# Designing a minibinder for a DUF3846 protein

Carboxylates are costly to bury without a partner, while nonpolar side chains favor being covered. This site on a DUF3846 domain-containing protein from Pseudomonadota puts both side by side, posing a mixed problem for an 89-residue helical minibinder.

Target: MKALLIDPAQQTITDAEVEDATDIQRLIGFDTIESDAVGATGDRLYFDEECFIRGTTGRFQIDTVIPVAGKGVIVGTDADGNLRDVQTTAEELRGRIKFQ

Starting binder: MSQAKKYRLARVMMRVFRRNEEFEPAFLEVVSLLGVEPEDVVRYLRNGRPGVSEEDARKYEQAFKAGRWLLRVMIRRGKIPESYARYLQ

Predicted complex (target, then binder):
Amino acid sequence: MKALLIDPAQQTITDAEVEDATDIQRLIGFDTIESDAVGATGDRLYFDEECFIRGTTGRFQIDTVIPVAGKGVIVGTDADGNLRDVQTTAEELRGRIKFQ
Amino acid sequence: MSQAKKYRLARVMMRVFRRNEEFEPAFLEVVSLLGVEPEDVVRYLRNGRPGVSEEDARKYEQAFKAGRWLLRVMIRRGKIPESYARYLQ
């Protein structure tokens, strides 16, 4: 599935491929994955649940509500929770993201 | 989770985070990024929506959600007794 990788240390949004949760863990670099909804399309942001206690460089916030330390992965989900292609484009996300 | 349980959990979180050099700064950073104060989050959970904008309520709920994540991490890392998990139910 097509996904977006957010790296706040580099302030980048790049294309990525994921098949399952193991790929998400690999991209983020930690096993302790949590998620939160991004918009109303079924896209979800995956991030490290322990991100604020690891000393990771970089922060980002999507819209005005979701702060994360370190890397994030956005990928689509359906009503059953299966992964699907992300609907948010990188260009759209750049208008909704704030790096700190 | 009921409103009363949310408020009780928020008070527990404030107490245990203040006692930890890793988790207090982490929680304070999250609330700072959201643009809210810990006192306002606790007050919101005690008093509810009256007099609170939709935007502020969303920020307070996100701060509370992050606090729950941090408490779960504290338990997982053995910083507080596992019995604290009862507050997450």

All structures and binding outcomes here are computed, not measured. Each round modifies the running best, and only improvements carry forward. Residues are the binder's unless assigned to the target.

## Round 1: W69R

Which way does predicted affinity move with W69R? Upward, making this the running best. On helix 4, W69 lies against target E34, F47 and E49. Arginine instead forms salt bridges with target E34 and D36 and a hydrogen bond to the target's S35 backbone. A cation probably suits these acids better than an aromatic ring.

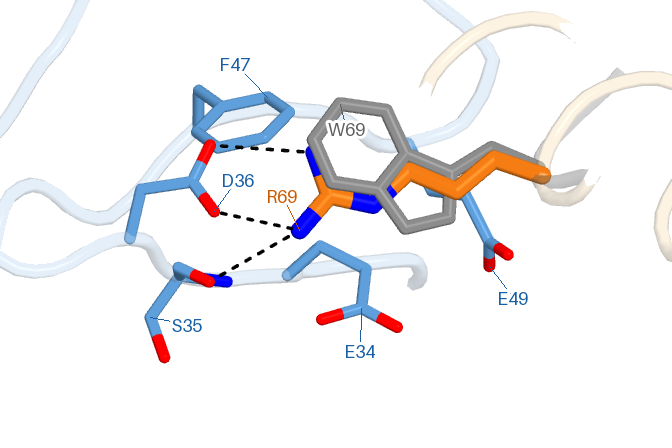
W69R beside target E34, S35 and D36, with the old side chain gray, the new one orange and target residues blue. Throughout, dashed lines are the polar contacts of just the one model drawn; the text counts only contacts that most of the models share.

## Round 2: E24Y, G35R, Q62M

Is the E24Y, G35R, Q62M variant a stronger binder? Yes, it is predicted to be, and all three carry forward. Positions 24 (helix 2) and 35 (a loop) make no steady target contact. On helix 4, methionine meets target V65 as glutamine does, perhaps matching its nonpolar surface better. E22 and R69 gain contacts and L70 loses one, but no single substitution can be credited.

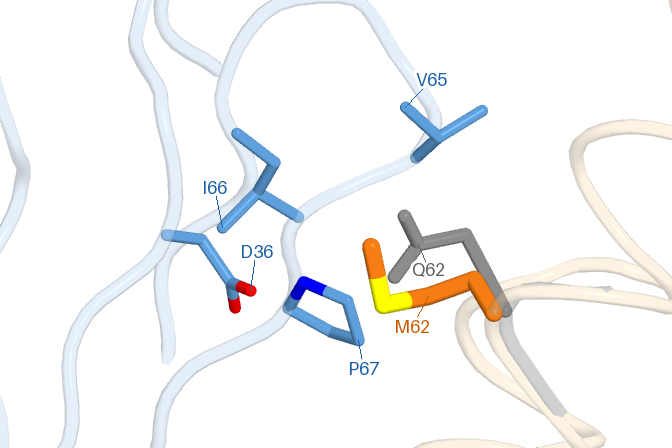
Q62M near target V65, I66 and P67.

## Round 3: F23W

How does F23W affect affinity? Predicted affinity decreases. Either ring on helix 2 touches target I53, but neighboring E22 loses its contact with that residue, suggesting that the larger indole disturbs the local fit.

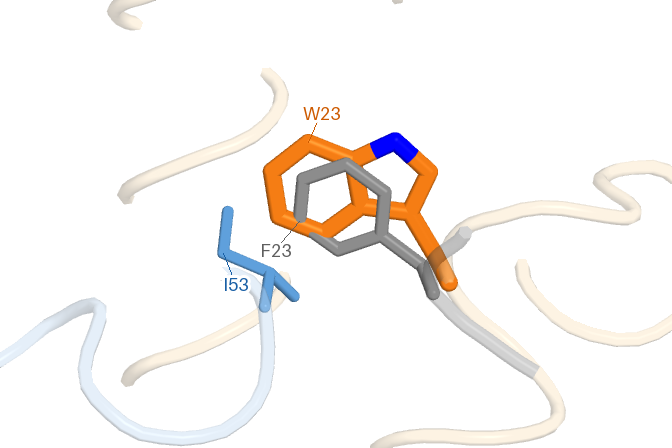
F23W beside target I53.

## Round 4: L34K, R72Q, R76K

Are L34K, R72Q and R76K tolerated? No, much predicted affinity is lost, and the complex cannot be modelled reliably. In the running best, L34 on helix 2 covers target V65 and P67, while R72 and R76 on helix 4 together pair with target E34, E49 and E50. Adding charge to a nonpolar contact and disturbing salt bridges could both hurt.

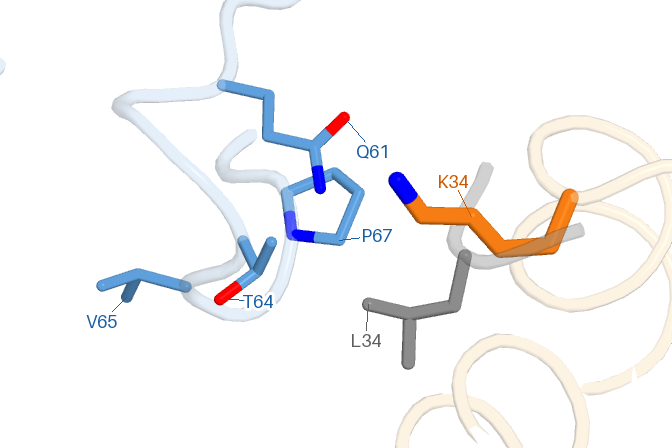
L34K near target V65 and P67.

## Round 5: F23D, K65G, R69V

What do F23D, K65G and R69V do to binding? They greatly weaken predicted binding, leaving the binder's placement uncertain. The ring against target I53 disappears, as do two cations serving target D36. Glycine may also destabilize helix 4.

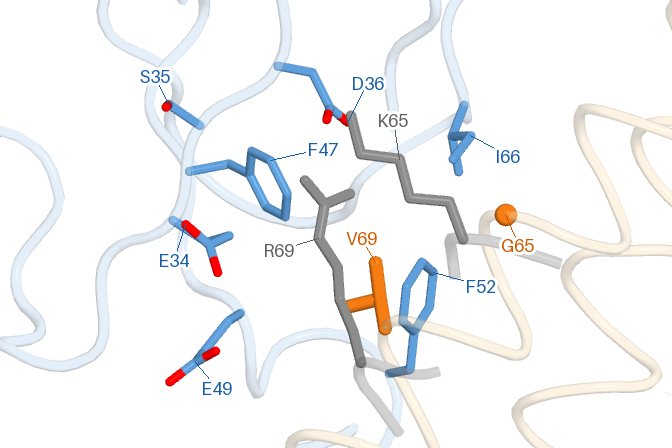
R69V and K65G near target E34, S35 and D36.

## Round 6: L33A, L70F

Do L33A and L70F give the target a stronger partner? No, the prediction is an equivalent one. On helix 2, alanine gives up leucine's contacts with target F52 and Q100 but keeps target P67 and a backbone hydrogen bond to target Q61. On helix 4, F70 rests on target I53, which leucine only grazes. Gains and losses may cancel.

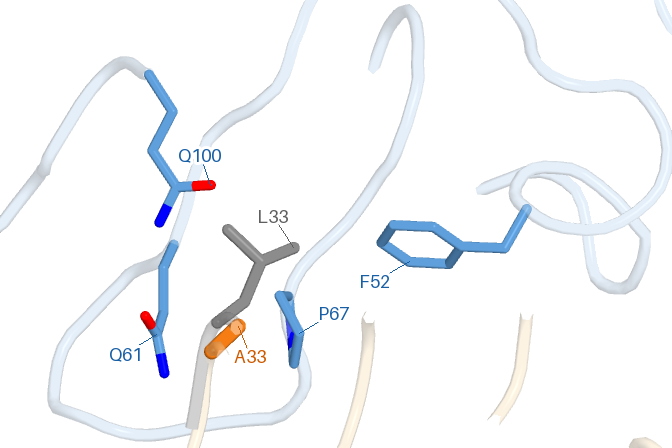
L33A among target F52, Q61, P67 and Q100.

## Round 7: R76L, R77L

Which way does predicted affinity move with R76L and R77L? Sharply downward, with no trustworthy bound arrangement. Both helix 4 arginines pair with target E50, and R76 also with target E49. Leucines cannot replace those salt bridges, which probably explains the loss.

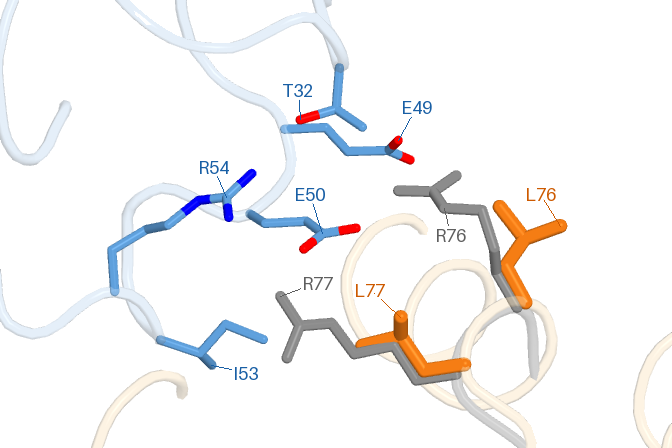
R76L and R77L, overlaid on the earlier design's pose, near target E49, E50 and I53.

## Round 8: R69K, R77K

Is the R69K, R77K variant a stronger binder? No, it is predicted to be weaker. Both lysines keep their salt bridges, but position 69 loses its hydrogen bond to target S35, and R72 its bridge to target E34. Arginine's broad, hydrogen-bonding tip may matter beyond its charge.

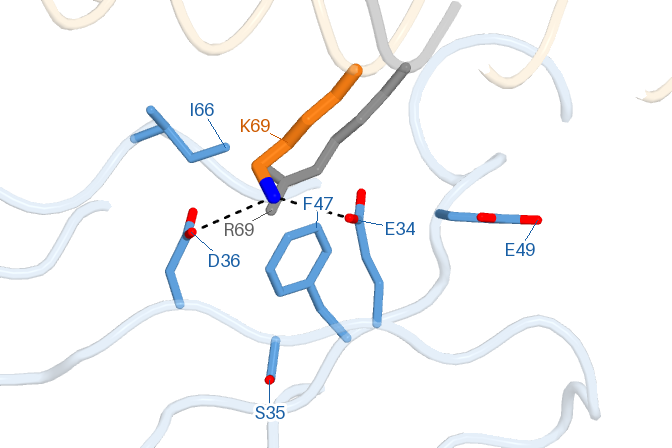
R69K beside target E34, S35 and D36.

## Round 9: L70Y, R77K

What effect do L70Y and R77K have? None discernible on computed affinity. Y70 settles against target I53, while K77 lets go of it but still pairs with target E50. Lysine's acceptance here hints that R69K drives the previous loss, although tyrosine could be compensating.

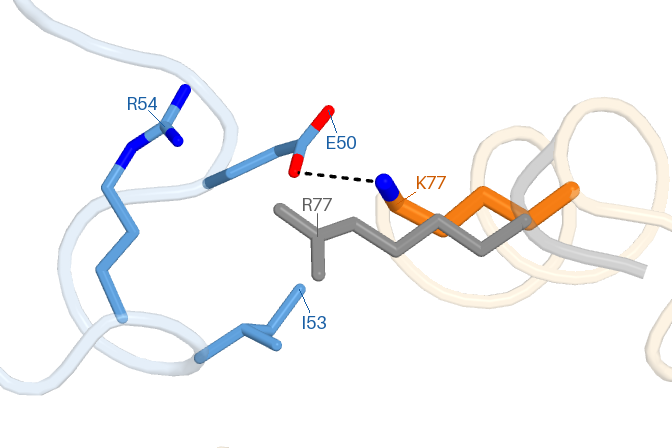
R77K near target E50, I53 and R54.

## Round 10: K6R, E55L

Are K6R and E55L tolerated? Yes, predicted affinity even improves, and both join the running best. Position 6 on helix 1 makes no lasting target contact. Position 55 on helix 4 goes from none to brushing target T64 and V65. So light a touch hardly explains the gain.

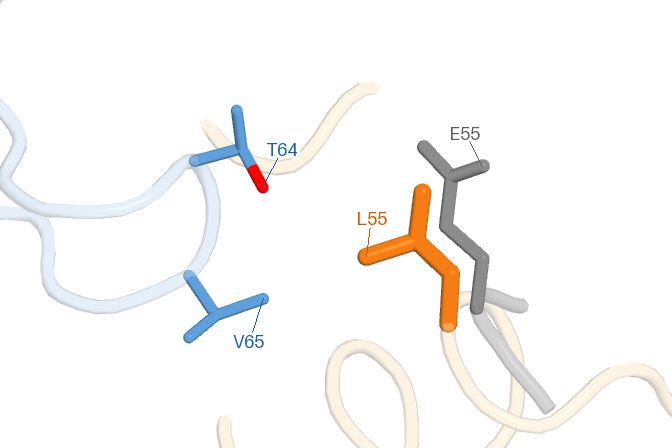
E55L near target T64 and V65.

## Round 11: M62L, R69Y

What do M62L and R69Y do to binding? They weaken it in the model. L62 keeps target V65 and I66 but exchanges target P67 for T64. Y69 packs much like the original tryptophan, surrendering arginine's salt bridges and hydrogen bond, a plausible cost.

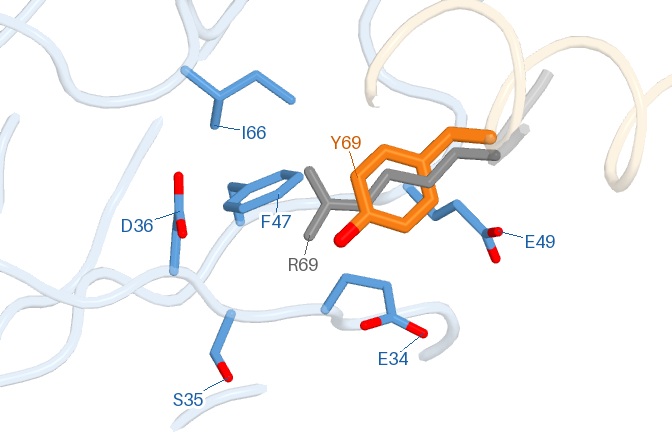
R69Y beside target E34, D36, F47 and E49.

## Round 12: E22R, V42A

Do E22R and V42A make a stronger partner? No, a comparable one is predicted. Position 22 on helix 2 touches target I53 with either charge, and position 42 on helix 3 has no steady target contact either way.

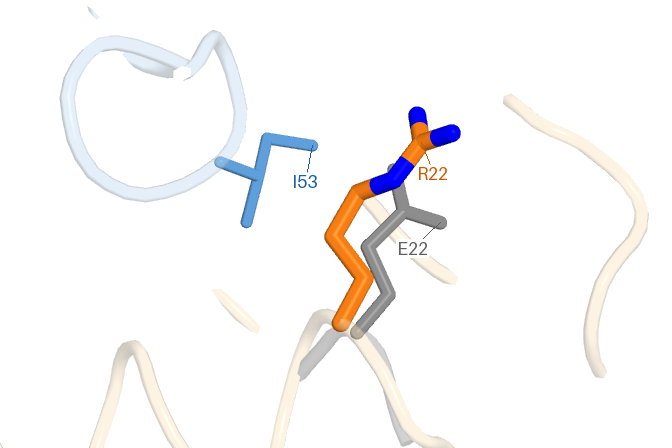
E22R beside target I53.

## Round 13: P50E

Where does predicted affinity move with P50E? Nowhere; it stays put. Neither proline nor glutamate in this binder loop engages the target consistently.

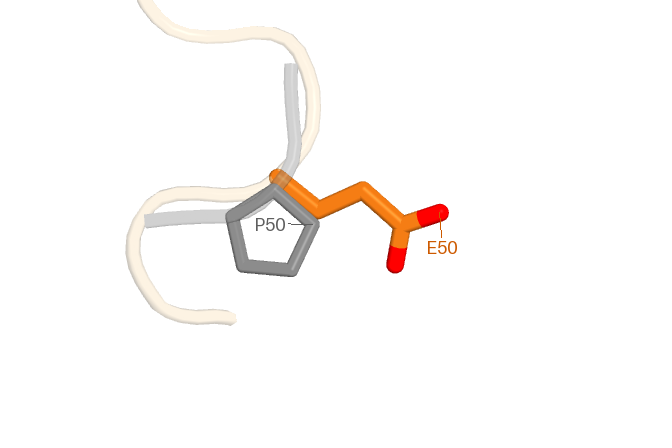
P50E, with no target residue close enough to draw.

## Round 14: L33F

Is the L33F variant a stronger binder? No, it is predicted to be far weaker. The ring reaches target R59, F60 and Q61 but loses target F52 and the backbone hydrogen bond to target Q61. L34 also leaves target V65, suggesting that the added bulk displaces helix 2.

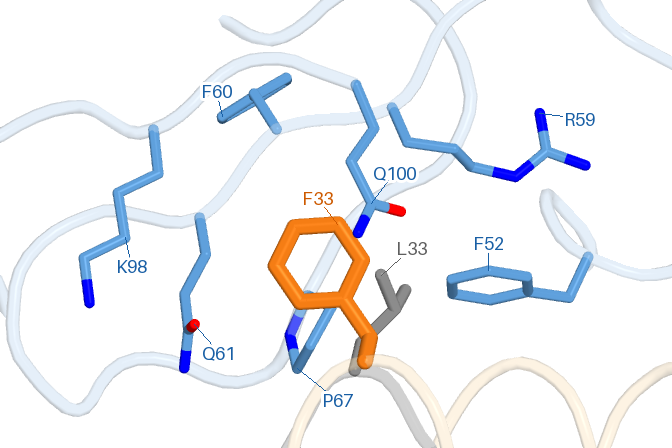
L33F among target F52, R59, F60, Q61 and P67.

## Round 15: V31L, R35G, M62L

How do V31L, R35G and M62L affect affinity? Computed affinity decreases. Position 31 on helix 2 stays off the interface, and G35 removes a like charge near target K98. However, position 62 loses target P67, L34 loses target V65 and L33 loses its hydrogen bond, perhaps outweighing that relief.

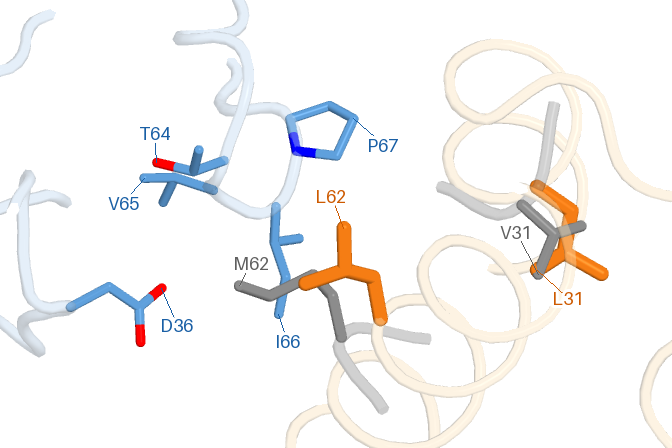
M62L and V31L, shown with target V65, I66 and P67.

## Round 16: E22R, P25R

Are E22R and P25R tolerated? Yes, with predicted affinity unchanged. R22 keeps touching target I53 and adds a hydrogen bond to its backbone, without evident benefit. Position 25 on helix 2 remains unengaged.

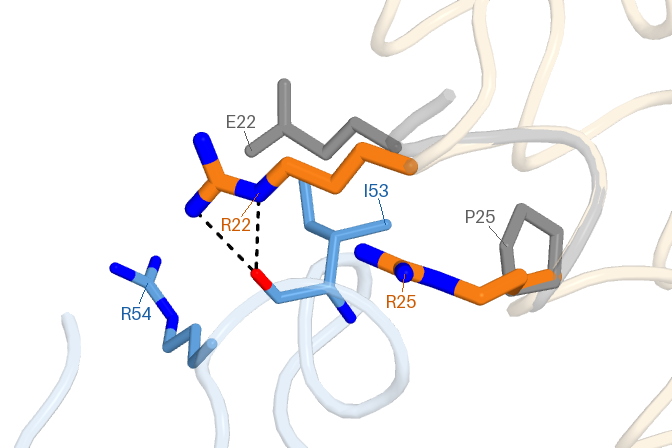
E22R and P25R, shown with target I53 and R54.

## Round 17: L33D, L34I, V73L

What do L33D, L34I and V73L do to binding? They weaken predicted binding severely. D33 gains a salt bridge to target R59 but loses target F52, Q100 and the hydrogen bond to target Q61. Position 34 loses target V65, and position 73 on helix 4 loses target E49. The new ion pair apparently cannot repay these losses.

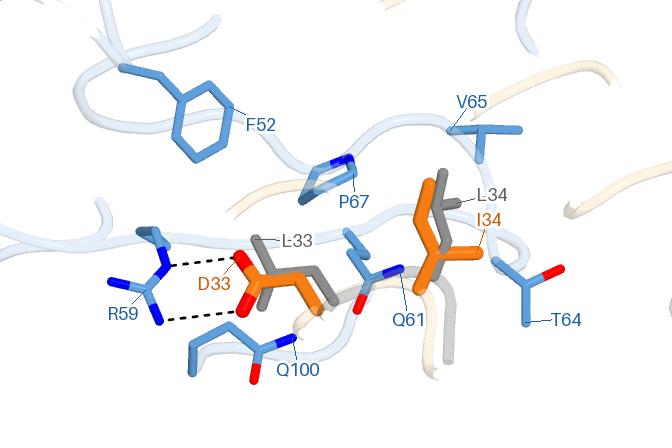
L33D and L34I near target F52, R59, V65 and P67.

## The resulting design

The overall best comes from round 10 and carries K6R, E24Y, G35R, E55L, Q62M and W69R. It is predicted to bind far better than the start, with a confidently modelled interface.

Final binder: MSQAKRYRLARVMMRVFRRNEEFYPAFLEVVSLLRVEPEDVVRYLRNGRPGVSELDARKYEMAFKAGRRLLRVMIRRGKIPESYARYLQ

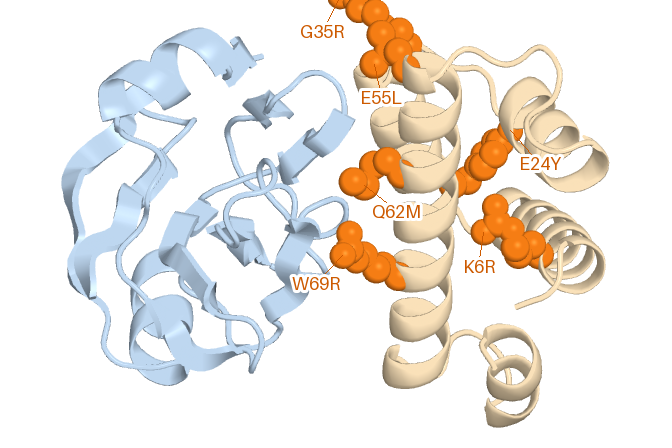
The final complex, with the target pale blue, the binder pale orange and side chains that differ from the start as orange spheres.

## What this target wants

The predictions favor cations along helix 4, where K65, R69, R72, R76 and R77 face target E34, D36, E49 and E50. Arginine has its clearest support at 69, while lysine appears acceptable at 77.

They also favor well-fitted nonpolar side chains: F23 on target I53; A26, V30 and L33 on target F52; and L34 and M62 on target V65 and P67. E29 supplies an acid for target R59.

The predictions argue against enlarging F23 or L33. Combined substitutions also caution, less conclusively, against removing helix 4 cations, placing charge at 23, 33 or 34, or using leucine at 62.